# Fitting a nanobody to a polar loop

How does a protein grip a loop whose polar groups are already well served by water? This site on a stress-response A/B barrel domain-containing protein from Aspergillus mixes acids, amides and exposed backbone with a few hydrophobic side chains, next to a helical patch. A binder has to cover the greasy parts while replacing the hydrogen bonds to water that it takes away.

Our candidate is a nanobody, and each variant is made from the incumbent, the best design so far. All structures and outcomes here are computed, not measured.

The target sequence is: MTILHLVLFQFKSEVAPATQQEILQEFLTLPQKCEDALQNLYIRGIRGGVECTPGASSNFTHVFIVEFNSMQQREYYKSVDPVHVDFASRIMPLLRFIKISVFQESKFLGQ

The starting nanobody is: AVQLQASGGGFVQPGGSLRLSCAASGFTFSNTSMGWFRQAPGKEREFVSAIRSSGGSTYYADSVKGRFTISRDNSKNTVYLQMNSLRAEDTATYYCAAREITEENRGEFDEPVYWGQGTQVTVSS

Numbering runs sequentially along each chain and follows no antibody scheme. Mutations are always in the binder, and target residues are identified as such.

## 1. D110N/E111Y

In CDR3, D110 pairs backbones with target L41 and hydrogen-bonds to target N69, while the backbone of E111 bonds to target N40. True or false: D110N/E111Y changes binding very little?

True, by prediction, so the starting design stays. Both backbone bonds survive, and the bond to target N69 disappears. These positions may work mainly through their main chain.

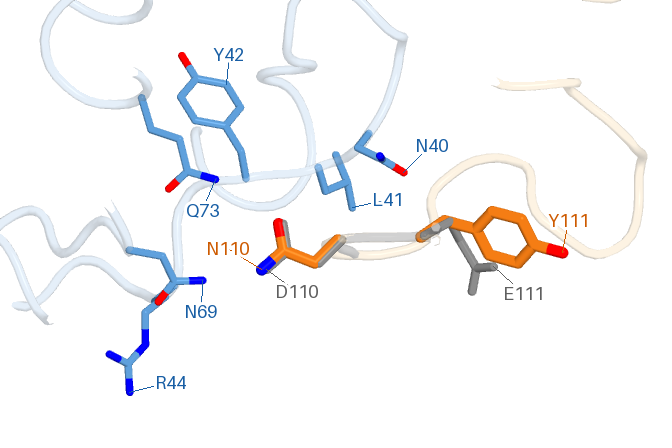
D110N/E111Y near target N40, L41 and N69, with old side chains gray, new ones orange and target residues blue. Throughout, dashed lines are the polar contacts of just the one model drawn; the text counts only contacts that most of the models share.

## 2. S33L

S33 in CDR1 rests against target L38 and Q39 and hydrogen-bonds to the latter. Does S33L make the nanobody bind better?

No, predicted binding is far worse, and no reliable bound structure emerges. Leucine's side chain cannot hydrogen-bond, so it probably crowds a polar spot without offering it a partner.

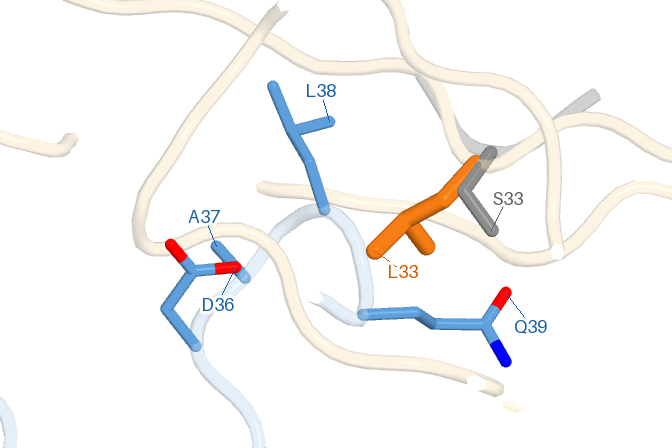
S33L laid onto the incumbent's pose, beside target D36 through Q39.

## 3. G107R

G107 in CDR3 only grazes target L41. Can anyone tell me whether G107R tends to improve or spoil binding?

It seems to do neither in the prediction, and glycine stays. The arginine gains a hydrogen bond to the backbone of target Q32, but the cost of pinning down a flexible, well-hydrated side chain may cancel the benefit.

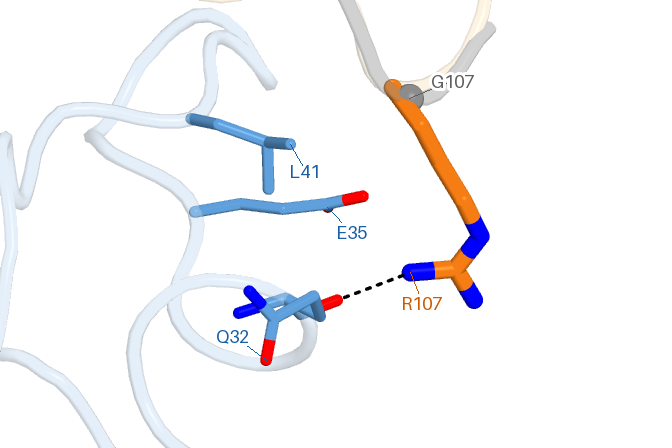
G107R with target Q32, E35 and L41.

## 4. G35Y/A97E

G35 in CDR1 and A97 in CDR3 each make faint contact with target L38. True or false: G35Y/A97E leaves binding much as it was?

False; predicted binding deteriorates sharply, and the binder's placement becomes uncertain. These small residues may leave room for the target's leucine, room that a ring or a carboxylate would invade. We cannot say which mutation does the damage.

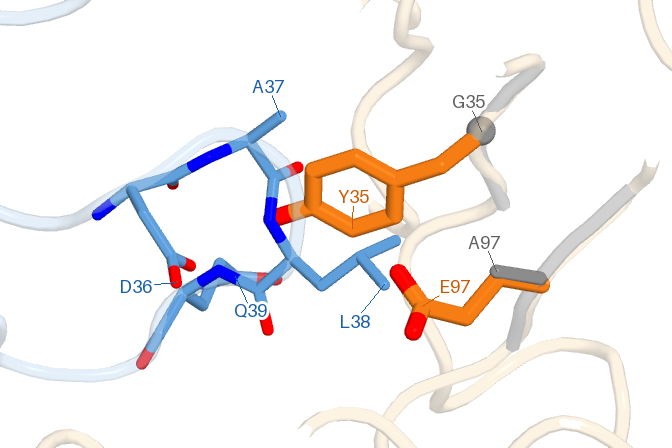
G35Y/A97E overlaid on the incumbent's pose, with target D36 through Q39.

## 5. F109K

The ring of F109 in CDR3 lies across target L41, Y42, I43 and R44. A quick question: does F109K help?

No, the variant is predicted to bind far worse and finds no convincing fit. Lysine gives up a broad, flat surface, and its compact charge on a thin chain is probably a poor replacement here.

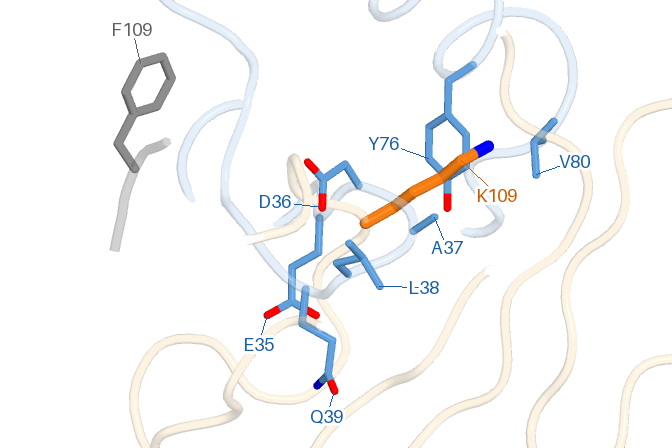
F109K placed on the incumbent's pose, with target E35 through Q39, Y76 and V80.

## 6. E111T

E111 in CDR3 holds target N40 through its own backbone. Would you expect E111T to improve binding or spoil it?

Neither, according to the prediction, so it is not kept. Threonine retains the backbone bond and adds a side-chain bond to target N40. Trading a bond to water for one to protein may bring little net gain.

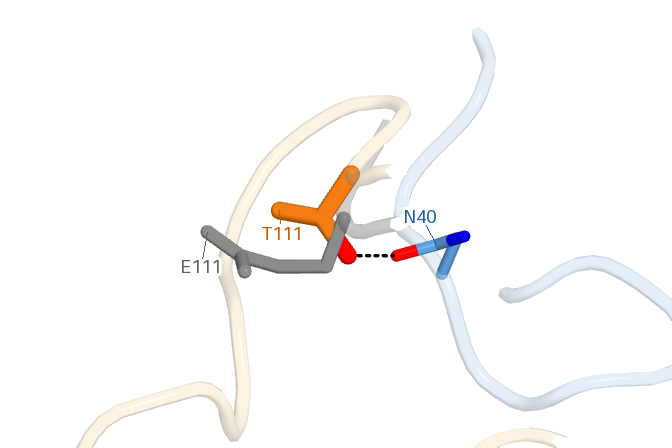
E111T beside target N40.

## 7. G107I

Return to G107, which just brushes target L41. True or false: G107I makes little difference?

False; modelled binding falls steeply, with no dependable pose. Since arginine is tolerated here, size alone is an unlikely cause. Isoleucine branches right beside the backbone and may prevent the bend that CDR3 needs.

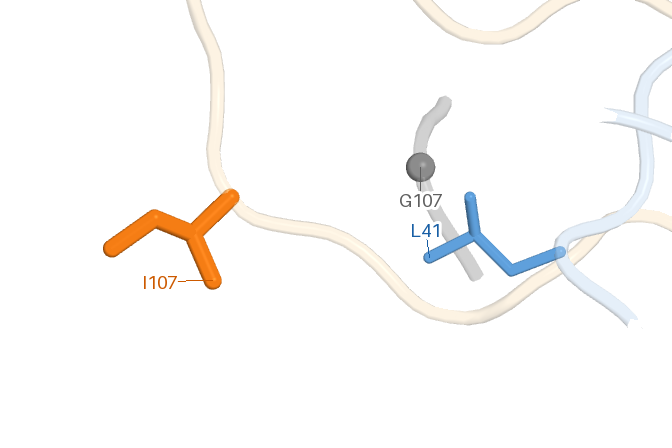
G107I superimposed on the incumbent's pose, near target L41.

## 8. E111Y

Now E111, with its backbone bond to target N40, becomes tyrosine while D110 is left alone. Does E111Y bind better?

No, predicted binding stays about the same, and the starting design remains the incumbent. The backbone bond persists. Glutamate, threonine and tyrosine all serve, which suggests that this side chain matters little.

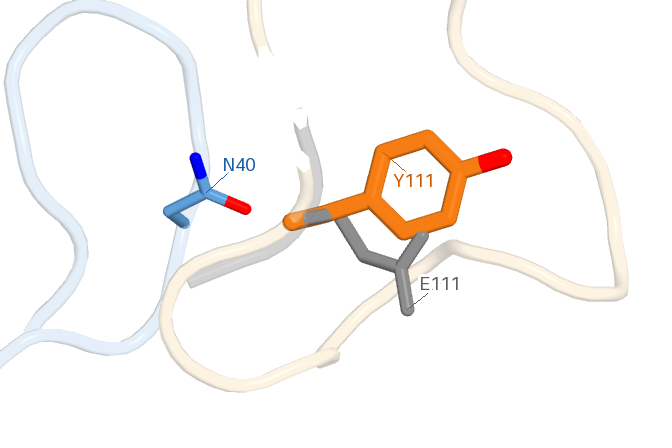
E111Y beside target N40.

## 9. M34V

M34 in CDR1 has only marginal contact with target L38. Could you tell me whether M34V tends to improve or spoil binding?

It tends to improve predicted binding, and this variant becomes the incumbent. Valine's contact with target L38 is just as marginal, so the contacts do not explain the gain. This position usually faces into a nanobody's core, where a branched residue might steady CDR1.

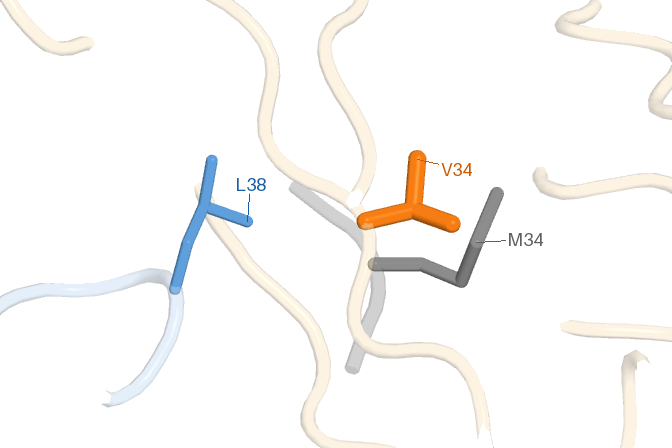
M34V with target L38.

## 10. R99L

R99 in CDR3 hydrogen-bonds to the backbone of target L38 and Q39 and to target N40, and it also leans on that leucine and asparagine. True or false: R99L hardly alters binding?

False; computed binding is far worse, and the complex can no longer be placed with confidence. Leucine offers hydrocarbon surface but no side-chain donors, so it likely leaves the target loop's oxygens without partners.

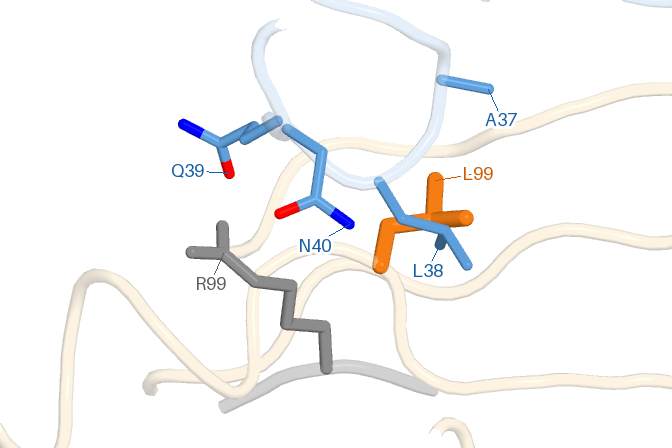
R99L laid onto the incumbent's pose, beside target A37 through N40.

## 11. E108K

E108 in CDR3 makes a main-chain hydrogen bond with the backbone of target L41. Does reversing its charge with E108K give better binding?

Yes, predicted binding goes up, and E108K joins M34V in the incumbent. Lysine keeps the same bond, while binder D110 loses its bonds to target L41 and N69. Nothing in those contacts accounts for an improvement, though a positive charge may suit a target loop that carries E35 and D36.

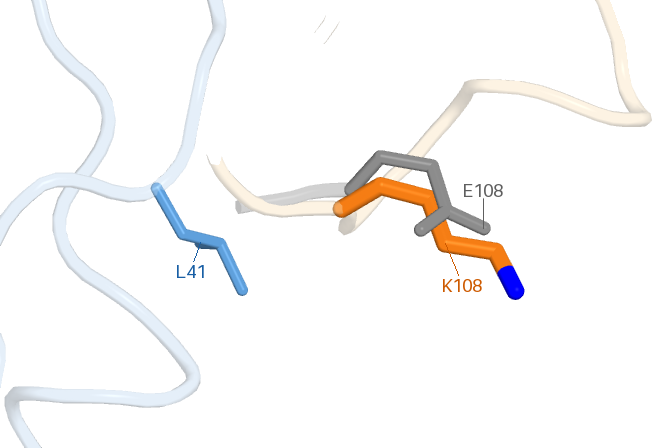
E108K next to target L41.

## 12. A97L

A97, at the base of CDR3, scarcely reaches target L38. Would you say that A97L improves binding or spoils it?

It is predicted to spoil it badly, even though the new leucine does press against target L38. The extra bulk may strain the surrounding binder residues. An added hydrophobic contact need not mean a better fit.

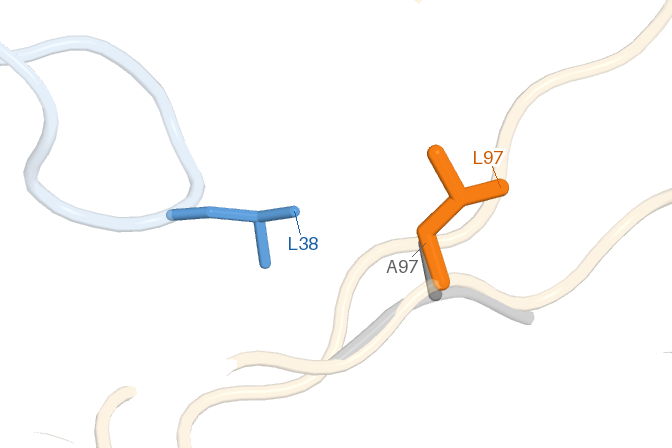
A97L with target L38.

## 13. D110Y

In the current incumbent, D110 only skims target N40 and L41. True or false: D110Y changes binding very little?

False; predicted binding deteriorates greatly. Yet the backbone bond with target L41 returns, and binder F47 gains contact with target Q72, so the contacts leave the loss unexplained. Asparagine is tolerated here in the first variant, which hints that a large ring is what CDR3 struggles to accommodate.

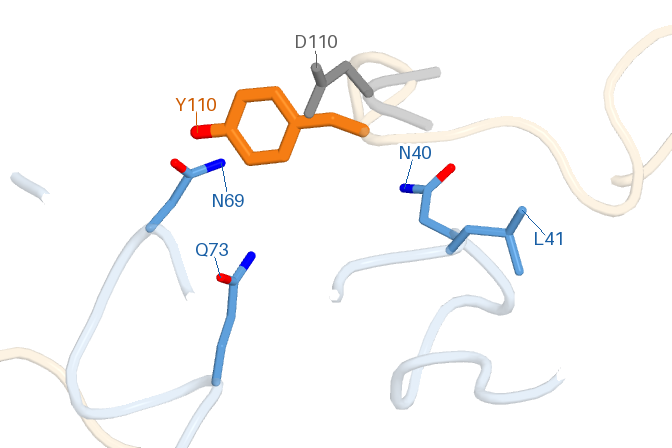
D110Y among target N40, L41, N69 and Q73.

## 14. Y59F/R99F

Y59 in CDR2 sits against target V80 and P82, while R99 hydrogen-bonds along target L38 to N40. Does Y59F/R99F make a better binder?

No, expected binding is far worse, with no trustworthy pose. Given the result for R99L, losing the arginine's donors is the likelier cause, although this pair cannot separate the two mutations.

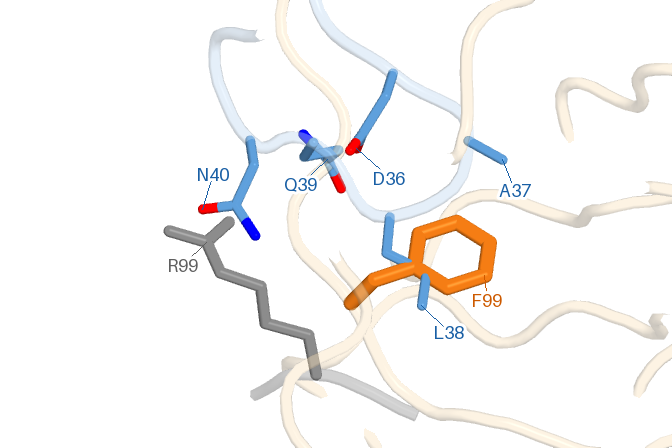
R99F overlaid on the incumbent's pose, with target D36 through N40.

## 15. R52L/Y59F

R52 in CDR2 forms a salt bridge with target E35, bonds to the backbone of target D36 and touches target Q39. Y59 covers target V80 and P82. Can you tell me whether R52L/Y59F tends to help or harm?

It harms predicted binding severely, so the incumbent stands. L52 and F59 keep the packing contacts, and binder D110 regains its backbone bond with target L41, but the arginine's salt bridge and hydrogen bond vanish. Their loss is the probable cause, though Y59F is never tested alone.

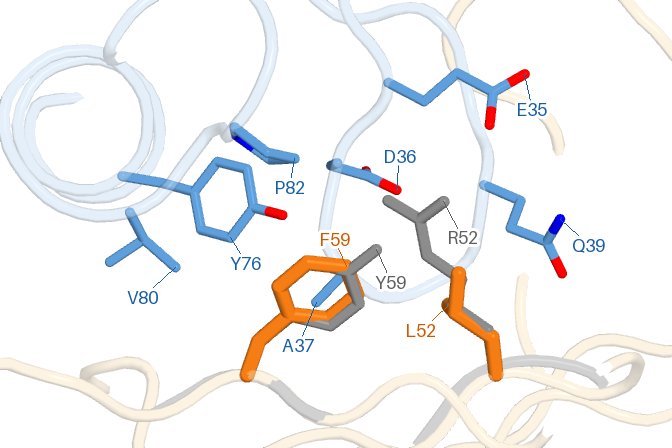
R52L/Y59F with target E35, D36, Q39, V80 and P82.

## 16. S33N/V34I

In CDR1, S33 hydrogen-bonds to target Q39, and V34 lightly touches target L38. True or false: S33N/V34I leaves binding nearly unchanged?

False; predicted binding improves, and both mutations are carried forward. N33 keeps the bond to target Q39, nestles against target L38 and bonds to its backbone, while I34 remains at the fringe. Elsewhere, binder F47 meets target Q72, binder R52 bonds to the backbone of target A37, and binder Y59 touches that alanine.

Asparagine is close to leucine in size, so the contrast with S33L suggests that polarity matters at position 33. Still, V34I may share the credit.

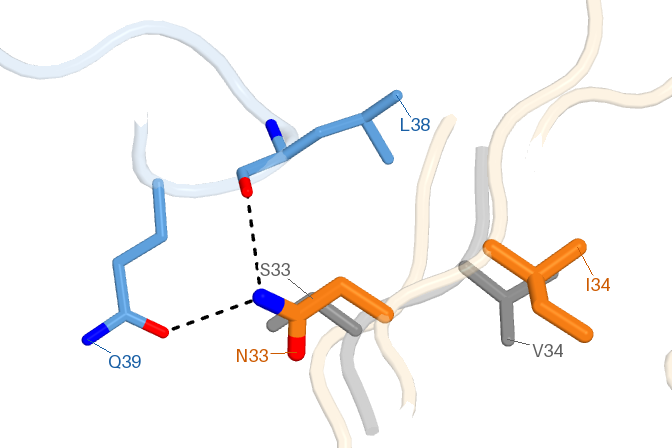
S33N/V34I beside target L38 and Q39.

## 17. F109R

F109 still spans target L41 through R44. Does F109R strengthen binding?

No, predicted binding stays about the same, and phenylalanine is retained. Arginine keeps contact with target L41 and hydrogen-bonds to the backbone of target P31 and I43. Its flat, donor-rich tip may repay the lost packing in a way that lysine's cannot, although the two are tested in different incumbents.

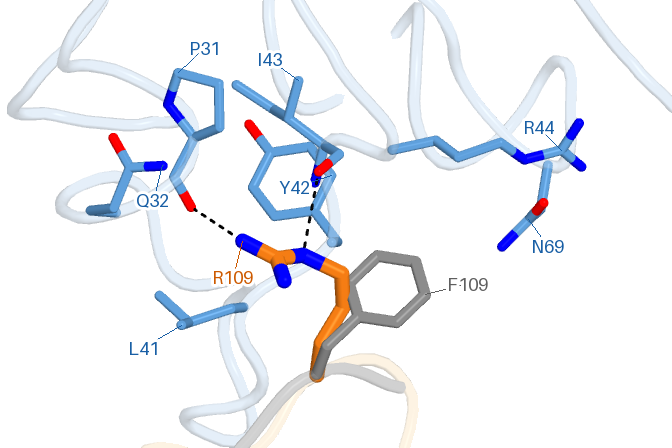
F109R with target P31, Q32 and L41 through R44.

## What does this target want?

The best design overall carries S33N/M34I/E108K relative to the start. It is predicted to bind far better than the starting nanobody, and its interface is modelled with confidence.

Its sequence is: AVQLQASGGGFVQPGGSLRLSCAASGFTFSNTNIGWFRQAPGKEREFVSAIRSSGGSTYYADSVKGRFTISRDNSKNTVYLQMNSLRAEDTATYYCAAREITEENRGKFDEPVYWGQGTQVTVSS

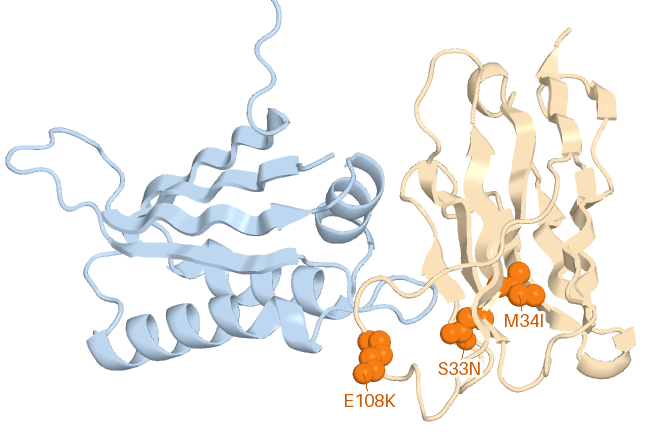
The whole final complex, with the target pale blue, the binder pale orange and side chains that differ from the start as orange spheres.

The predictions favor a binder that supplies hydrogen bonds all along the target loop from E35 to L41. Arginine at binder position 52 serves the acidic end, and arginine at 99 holds target Q39 and N40. Position 33 suits a compact polar residue, with asparagine in the best design. Binder positions 108, 110 and 111 bond through their backbones in the final model; lysine is preferred to glutamate at 108, while 111 is permissive.

Around these bonds, the favored design provides packing. Framework F47 and CDR2 Y59 cover target A37 and the helical patch, binder I101 meets target Q39, and binder V113 meets target L38. Position 109 accepts phenylalanine or arginine, and just behind the interface, position 34 favors a branched hydrophobic residue.

The predictions argue against hydrophobic replacements at binder positions 33, 52 and 99, lysine at 109, isoleucine at 107, tyrosine at 110, and added bulk at 97 and perhaps 35. They also show that a new contact does not guarantee a gain, since several variants add one and fare no better, or much worse.